# A nanobody against a staphylococcal HNH endonuclease

The starting design was a 125-residue nanobody, modelled against a helix and a neighbouring strand of an HNH endonuclease from Staphylococcus, possibly one domain of the full protein. All structures and outcomes here were computed, and no binding was measured.

Target sequence: MTMQKFTDIQKERIINIIESKTTNKGICNCDNPNMRVLDGQYYLPLLSATYGNEPITLINVLCENCGRLRTYSKDFFESN

Starting nanobody: EVQLVESGGGLVQPGGSLRLSCAASGVTGDIYSAGWFRQAPGKGREFVATHSTFEGVGRTNYADSVKGRFTISRDNAGNSVYLQMNSLRAEDTAVYYCLFNIVSRRGGVRHYYYWGQGTQVTVSS

Here is the predicted structure of the unmutated complex.
Amino acid sequence: MTMQKFTDIQKERIINIIESKTTNKGICNCDNPNMRVLDGQYYLPLLSATYGNEPITLINVLCENCGRLRTYSKDFFESN
Amino acid sequence: EVQLVESGGGLVQPGGSLRLSCAASGVTGDIYSAGWFRQAPGKGREFVATHSTFEGVGRTNYADSVKGRFTISRDNAGNSVYLQMNSLRAEDTAVYYCLFNIVSRRGGVRHYYYWGQGTQVTVSS
């Protein structure tokens, strides 16, 4: 598997979409939120007779201040 | 260090207008988005309005409860954000907080979020 690497523009687009589509703006509740979109290949495996072993592909956003990880379906960003 | 200072709150009668200002100092990155939230007594903090910039294009978004009555804007330098509040109602009474998303690209993209201290808006007959 090839590691997913986002360009700076792609990372900013991901944050822009999250802010436009969510009421909490994707911000953690810590004192000094510092959010970064992570590179890497992430997935959530499914136990599904219908889809075999096709996983849900994920995008992760880390708060480097408090360590909270917010996880989104990658398809959410592809449909927006 | 980034500091946000809100101003322009006060007491106003229903149907009146106020203009809130939020000025940022100590900013070392780009202001990616700026906006306003509000919190009434005994309630959670709720979204009011935001202005964001992506690839040079500005975009605004409003909570349904304020659409058509409130207008968000930024100055040309982008270090201040304003909320023009018209046709004010009793339910607009709250502490209003500004929020800035400051993007830094040194060593990778990071989005830093800063809250202001809040300014009280009271709408009472």
């Amino acid at each position: 598997m090839t590691m997913q690497k986002f360009t700076d523009i792609q990372k900013e687009r991901i944050i822009n979409i999250i802010e436009s589509k969510t009421t909490n703006k994707g911000i953690c509740n810590c004192d000094n939120p510092n959010m970064r979109v992570l590179d890497g290949q992430y997935y959530l495996p499914l136990l599904s007779a219908t889809y075999g072993n096709e996983p849900i592909t994920l995008i992760n956003v880390l708060c480097e201040n408090c360590g909270r990880l917010r996880t989104y379906s990658k398809d959410f960003f592809e449909s927006n | 260090e980034v500091q946000l200072v809100e101003s322009g709150g006060g007491l106003v009668q229903p149907g009146g207008s106020l203009r809130l200002s939020c000025a940022a100092s100590g900013v070392t990155g780009d202001i990616y988005s700026a906006g306003w939230f509000r919190q009434a007594p005994g309630k959670g903090r709720e979204f009011v309005a935001t202005h964001s910039t992506f690839e040079g294009v500005g975009r605004t978004n409003y909570a349904d409860s304020v659409k058509g009555r409130f207008t968000i804007s930024r100055d040309n330098a982008g270090n201040s954000v304003y909320l023009q509040m018209n046709s004010l109602r009793a339910e607009d009474t709250a502490v209003y907080y500004c929020l800035f998303n400051i993007v830094s690209r040194r060593g990778g993209v990071r989005h830093y979020y800063y809250w202001g201290q809040g300014t009280q808006v009271t709408v009472s007959s």

Numbering runs sequentially along each chain, not by an antibody scheme. Target residues are labelled as such, and all others belong to the nanobody.

CDR3 formed much of the interface. His111 and Tyr113 made backbone hydrogen bonds with target Met35 and Pro33, while Arg105 and Arg110 formed salt bridges with target Glu12 and Glu64. Ser33, Asn101 and Tyr113 hydrogen-bonded to target Glu19. Tyr32 and Phe54 lay along the helix, and framework Phe37 met target Lys25. Each variant was compared with the parent sequence, the best design up to that point.

## 1. Tyr32Pro and Tyr113Val

Tyr32, in CDR1, rested against target Glu12 and Asn16 and hydrogen-bonded to that glutamate's backbone. Tyr113, in CDR3, lay against target Ile27, Pro33 and Met35 besides making its hydrogen bonds.

The modelled interaction became much weaker, with no reliable placement of the nanobody. Losing the rings and hydroxyls may have stripped the interface, but neither mutation could be blamed individually.

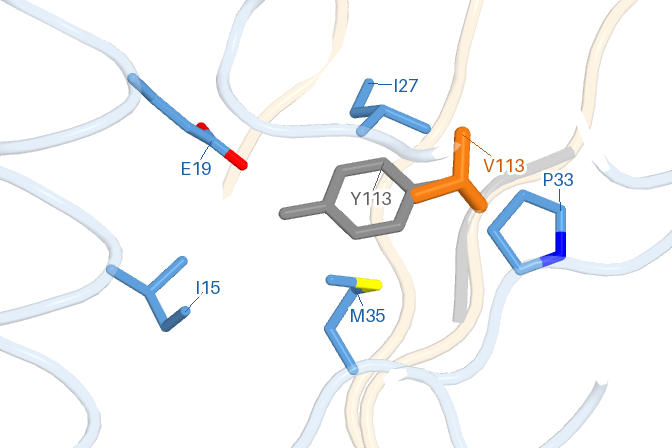
Tyr113Val overlaid on the parent pose near target Ile15, Glu19, Ile27, Pro33 and Met35, with the old side chain gray, the new one orange and target residues blue. Throughout, dashed lines are the polar contacts of just the one model drawn; the text follows the consensus of the predictions, so the two can differ.

## 2. Val103Tyr

Val103, in CDR3, only grazed target Glu12. With tyrosine there, the nanobody was predicted to bind far more weakly, and its position became uncertain. So slight a contact did not explain the loss, though the larger ring may have crowded the loop.

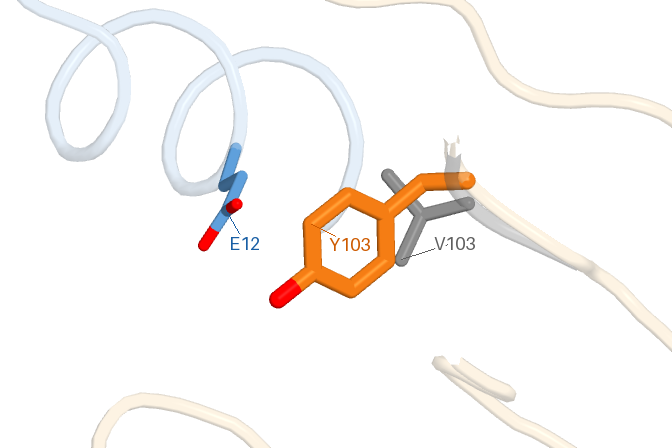
Val103Tyr beside target Glu12.

## 3. Tyr113Glu

This mutation replaced the tyrosine that linked target Glu19 with the nonpolar patch of target Ile27, Pro33 and Met35.

The modelled interaction weakened sharply, and no dependable pose emerged. Glutamate would cover that patch poorly and bring a negative charge toward target Glu19. Both effects probably mattered.

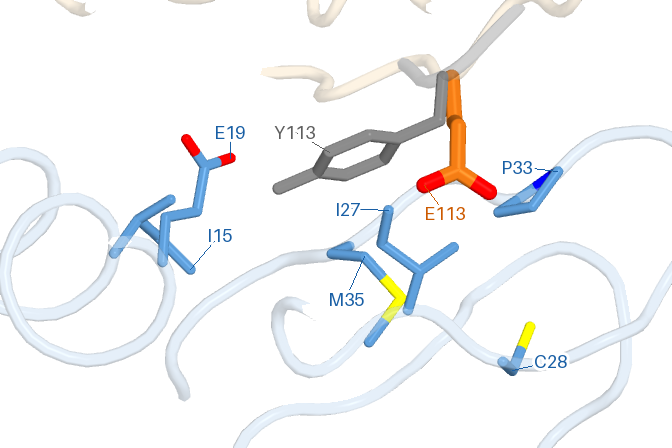
Tyr113Glu overlaid on the parent pose, with target Ile15, Glu19, Ile27, Pro33 and Met35.

## 4. Val109Pro

Val109, in CDR3, sat against Asp8 and Lys11 of the target helix. The proline variant was predicted to bind more tightly and became the parent sequence.

Pro109 kept those contacts and also reached target Glu12. Its ring restricts the backbone, so it may have held the loop in a suitable shape while offering a compact nonpolar surface to the helix.

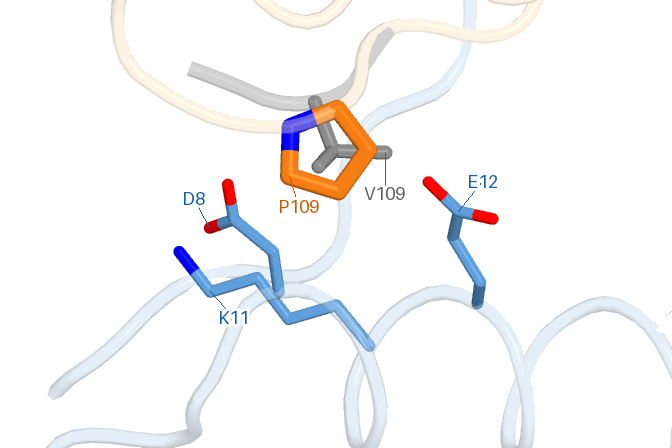
Val109Pro with target Asp8, Lys11 and Glu12.

## 5. Gly107Ile and His111Asp

In CDR3, the backbone of Gly107 hydrogen-bonded to target Arg36. His111 leaned on target Ile15 and paired its backbone with target Met35.

Predicted binding was much weaker, and the model could not settle on an arrangement. Aspartate is a poor neighbour for isoleucine, and a branched residue at 107 may have strained the loop. The two effects were not separated.

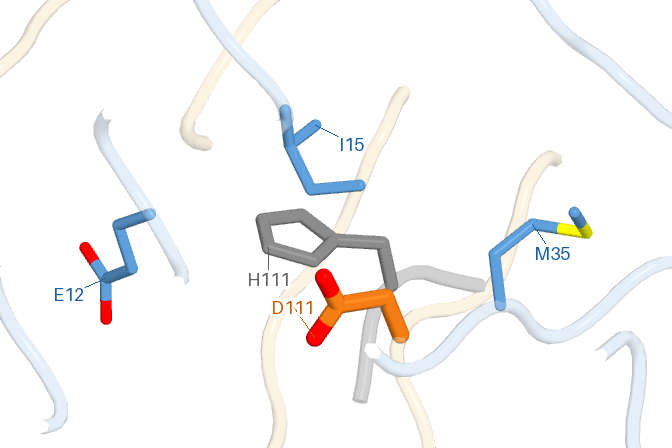
His111Asp overlaid on the parent pose, with target Glu12, Ile15 and Met35.

## 6. Arg110Tyr

Arg110, in CDR3, formed a salt bridge with target Glu64 but also lay against the like-charged target Arg36. Substituting tyrosine made the modelled interaction weaker.

Tyr110 touched target Asn34, Arg36 and Glu64, with neither the charge conflict nor the salt bridge. The bridge was apparently worth more than relief from the repulsion.

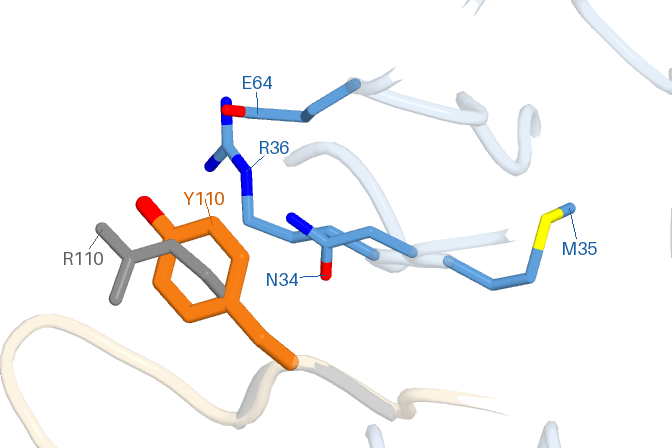
Arg110Tyr with target Asn34, Met35, Arg36 and Glu64.

## 7. Tyr112Arg and Tyr113Val

These adjacent CDR3 tyrosines lay by the target strand, Tyr112 against target Asn34 and Tyr113 over the nonpolar patch.

The variant was predicted to bind far more weakly and had no trustworthy pose. Every replacement of Tyr113 so far had fared this way, suggesting that its loss could account for the result. The effect of Arg112 remained unknown.

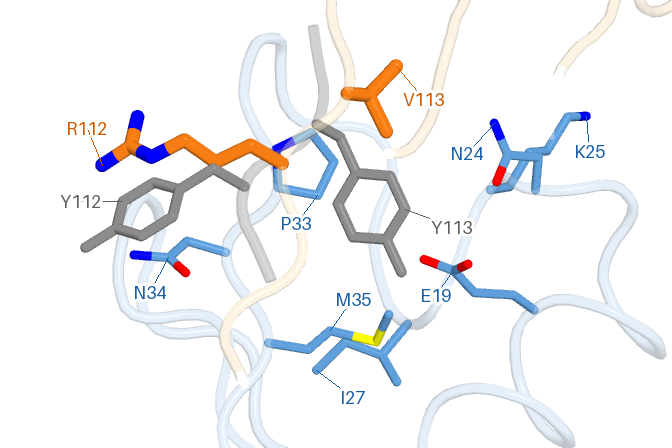
Tyr112Arg and Tyr113Val with target Glu19, Lys25, Ile27, Pro33, Asn34 and Met35.

## 8. Asn101His

Asn101, in CDR3, belonged to the polar cluster around target Glu19. Histidine in its place left the modelled interaction much weaker.

His101 kept the hydrogen bond, but Ser33 lost its own to target Glu19, and Tyr32 let go of target Glu12. New contacts did not compensate, among them a Tyr32 hydrogen bond to target Asn16 and a Glu55 salt bridge to target Arg13. The bulkier ring probably displaced its neighbours.

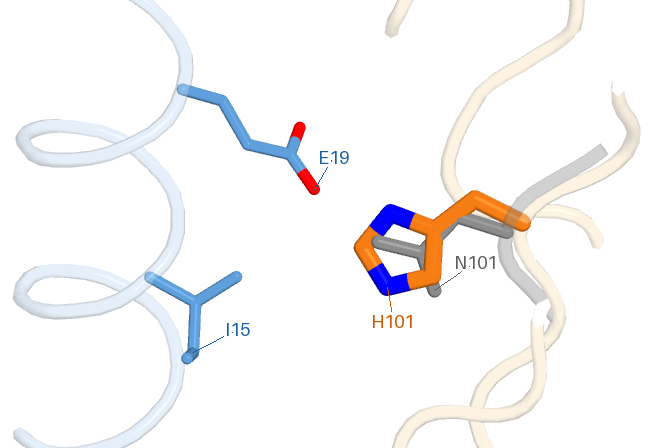
Asn101His with target Ile15 and Glu19.

## 9. Arg105Asn, Gly107Arg and Tyr112Arg

These CDR3 mutations altered the salt-bridge partner of target Glu12, the glycine bonded to target Arg36, and the ring against target Asn34.

Predicted binding fell steeply, leaving the nanobody without a well-defined position. Asparagine cannot form the salt bridge, which was one plausible cause, but either new arginine could have contributed.

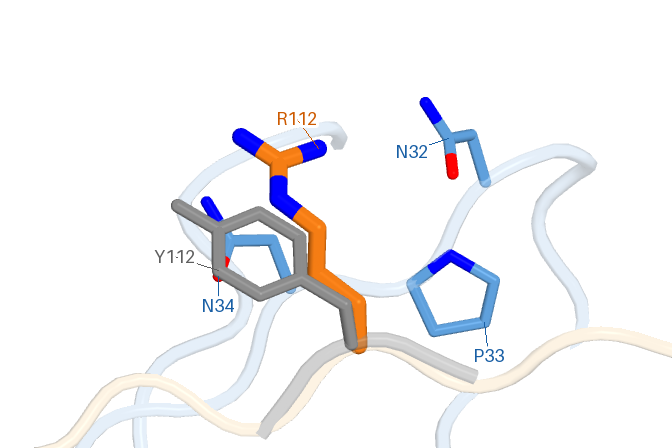
Tyr112Arg with target Asn32, Pro33 and Asn34.

## 10. Thr50Asp and Ser52Leu

In CDR2, Thr50 brushed target Lys25, and Ser52 just reached target Asn16. The modelled interaction got stronger, and both mutations were carried forward.

Asp50 formed a salt bridge with target Lys25, although it also sat near the like-charged target Glu19. Leu52 settled against target Glu19 and Ser20, and Tyr113 now also pressed against that glutamate. Charge pairing and better surface coverage could each have helped.

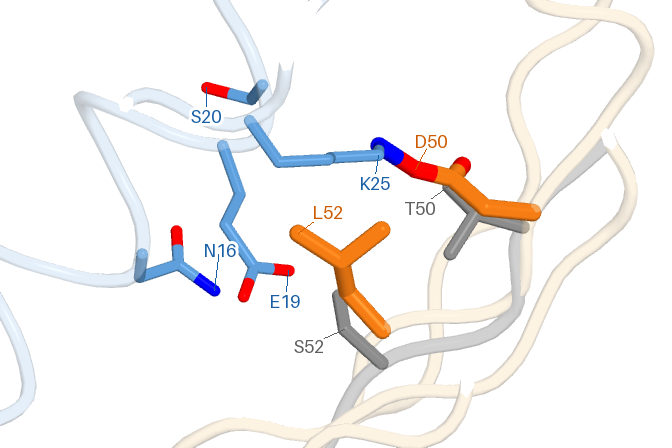
Thr50Asp and Ser52Leu with target Asn16, Glu19, Ser20 and Lys25.

## 11. Glu55Asp, Leu99Val and Gly108Tyr

The original residues made only glancing contacts: CDR2 Glu55 with target Ile9, and CDR3 Leu99 and Gly108 with target Lys25 and Ile27, and target Asp8, respectively.

This combination was predicted to bind much more weakly and could not be placed reliably. The contacts offered no clear explanation, though replacing glycine with a large ring may have distorted CDR3.

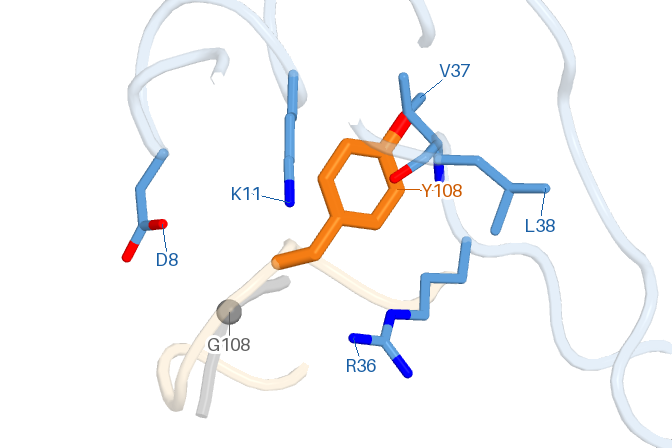
Gly108Tyr overlaid on the parent pose, with target Asp8, Lys11, Arg36, Val37 and Leu38.

## 12. Arg105His and His111Phe

Arg105 was paired with target Glu12, while His111 contacted target Ile15 and Met35. Changing both greatly weakened the modelled interaction.

His105 lost the salt bridge and only skimmed target Asp8 and Glu12. Phe111 kept the old contacts and added target Glu12, while Leu99 and Arg110 gained contacts with target Lys25 and Asn34, respectively. The shorter, largely neutral histidine seemed the likelier cause, but it was not tested alone.

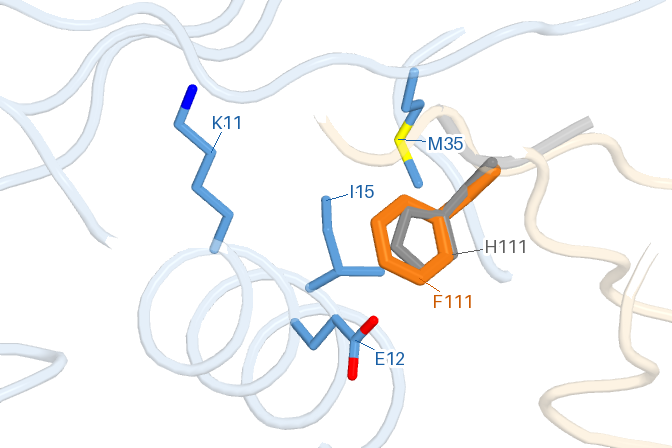
His111Phe with target Lys11, Glu12, Ile15 and Met35.

## 13. Asp50Asn, Val103Asn and Arg110Glu

Asp50 and Arg110 held salt bridges to target Lys25 and Glu64, and Val103 lay at the fringe of target Glu12.

Far weaker binding was predicted, with no convincing pose. Neither bridge could survive these mutations, and Glu110 would face a like charge in target Glu64. That fitted the earlier loss with Tyr110, although Asn103 might also have disturbed the loop.

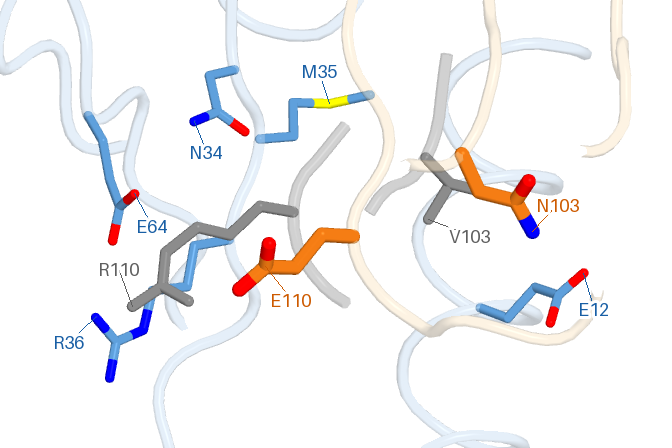
Arg110Glu and Val103Asn with target Glu12, Asn34, Met35, Arg36 and Glu64.

## 14. Tyr32Ala, Thr53Val and Arg106Ala

Tyr32 still contacted target Glu12 and Asn16, whereas Thr53 in CDR2 and Arg106 in CDR3 had no lasting target contact. The variant was predicted to bind more tightly and became the parent sequence.

Neither alanine held a steady contact, Val53 lightly touched target Asn16, and Arg110 fitted more closely against target Glu64. These changes did little to explain the gain. They did show that Tyr32 was dispensable in this combination.

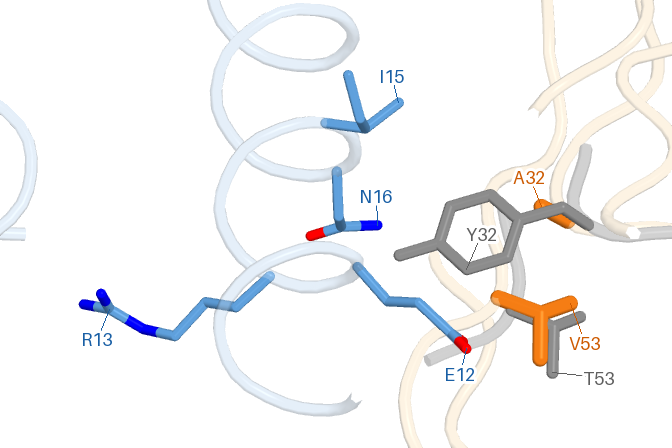
Tyr32Ala and Thr53Val with target Glu12, Arg13, Ile15 and Asn16.

## 15. Pro109Thr

Pro109 rested on target Asp8, Lys11 and Glu12. With threonine, the modelled interaction was much weaker and the pose became unreliable.

Threonine lacks proline's backbone restraint and is more polar than the original valine, which had supported a pose. The position therefore seemed to prefer a compact nonpolar residue, ideally a rigid one.

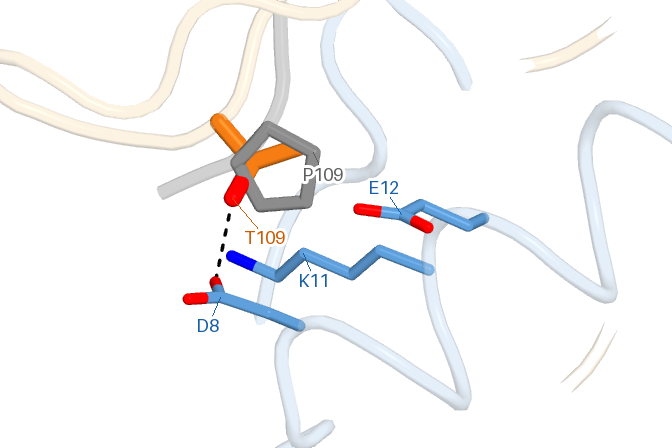
Pro109Thr with target Asp8, Lys11 and Glu12.

## 16. Gly58Ser and Gly107Arg

In this parent, neither CDR2 Gly58 nor CDR3 Gly107 contacted the target consistently. Predicted binding was essentially unchanged, and the parent sequence was kept.

Neither replacement engaged the target. The tolerance of Arg107 hinted that the other mutations had driven the loss in variant 9, although the parent differed then.

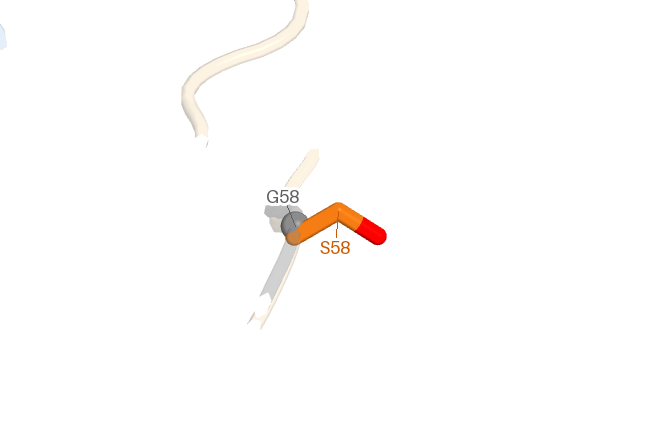
Gly58Ser, with no target residue close enough to be drawn.

## The resulting design

Variant 14 was the best overall, carrying Tyr32Ala, Thr50Asp, Ser52Leu, Thr53Val, Arg106Ala and Val109Pro. It was predicted to bind far more tightly than the starting design, with moderate confidence in the modelled interface.

Final nanobody: EVQLVESGGGLVQPGGSLRLSCAASGVTGDIASAGWFRQAPGKGREFVADHLVFEGVGRTNYADSVKGRFTISRDNAGNSVYLQMNSLRAEDTAVYYCLFNIVSRAGGPRHYYYWGQGTQVTVSS

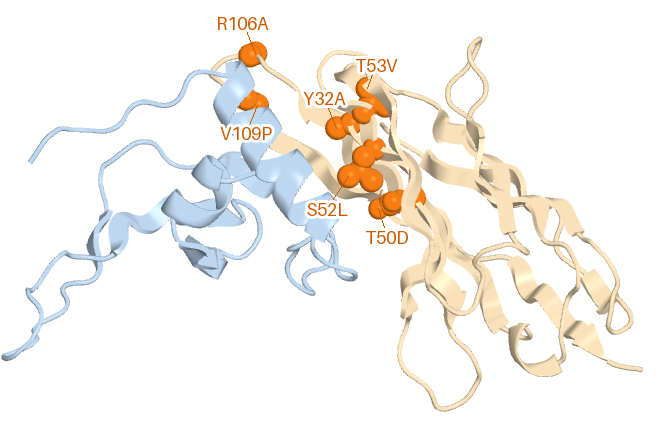
The final complex, with the target pale blue, the nanobody pale orange and side chains that differ from the start shown as orange spheres.

## What the predictions favor for this target

The clearest preferences came from single mutations. The predictions favored tyrosine at 113, covering target Ile27, Pro33 and Met35 while hydrogen-bonding to target Glu19. They also favored a small amide at 101 alongside Ser33, proline at 109 against the helix, and arginine at 110 for target Glu64.

Combined mutations gave less direct support for arginine at 105 opposite target Glu12, aspartate at 50 opposite target Lys25, and leucine at 52 over target Glu19 and Ser20. The final model also retained Phe54 along the helix and the backbone bonds from His111 and Tyr113 to target Met35 and Pro33.

The predictions argued against an acidic or small residue at 113, added bulk at 101 or 103, threonine at 109, and giving up salt bridges for extra surface contact. Positions 32, 58, 106 and 107 appeared more forgiving, at least in the combinations that used alanine, serine, alanine and arginine there, respectively.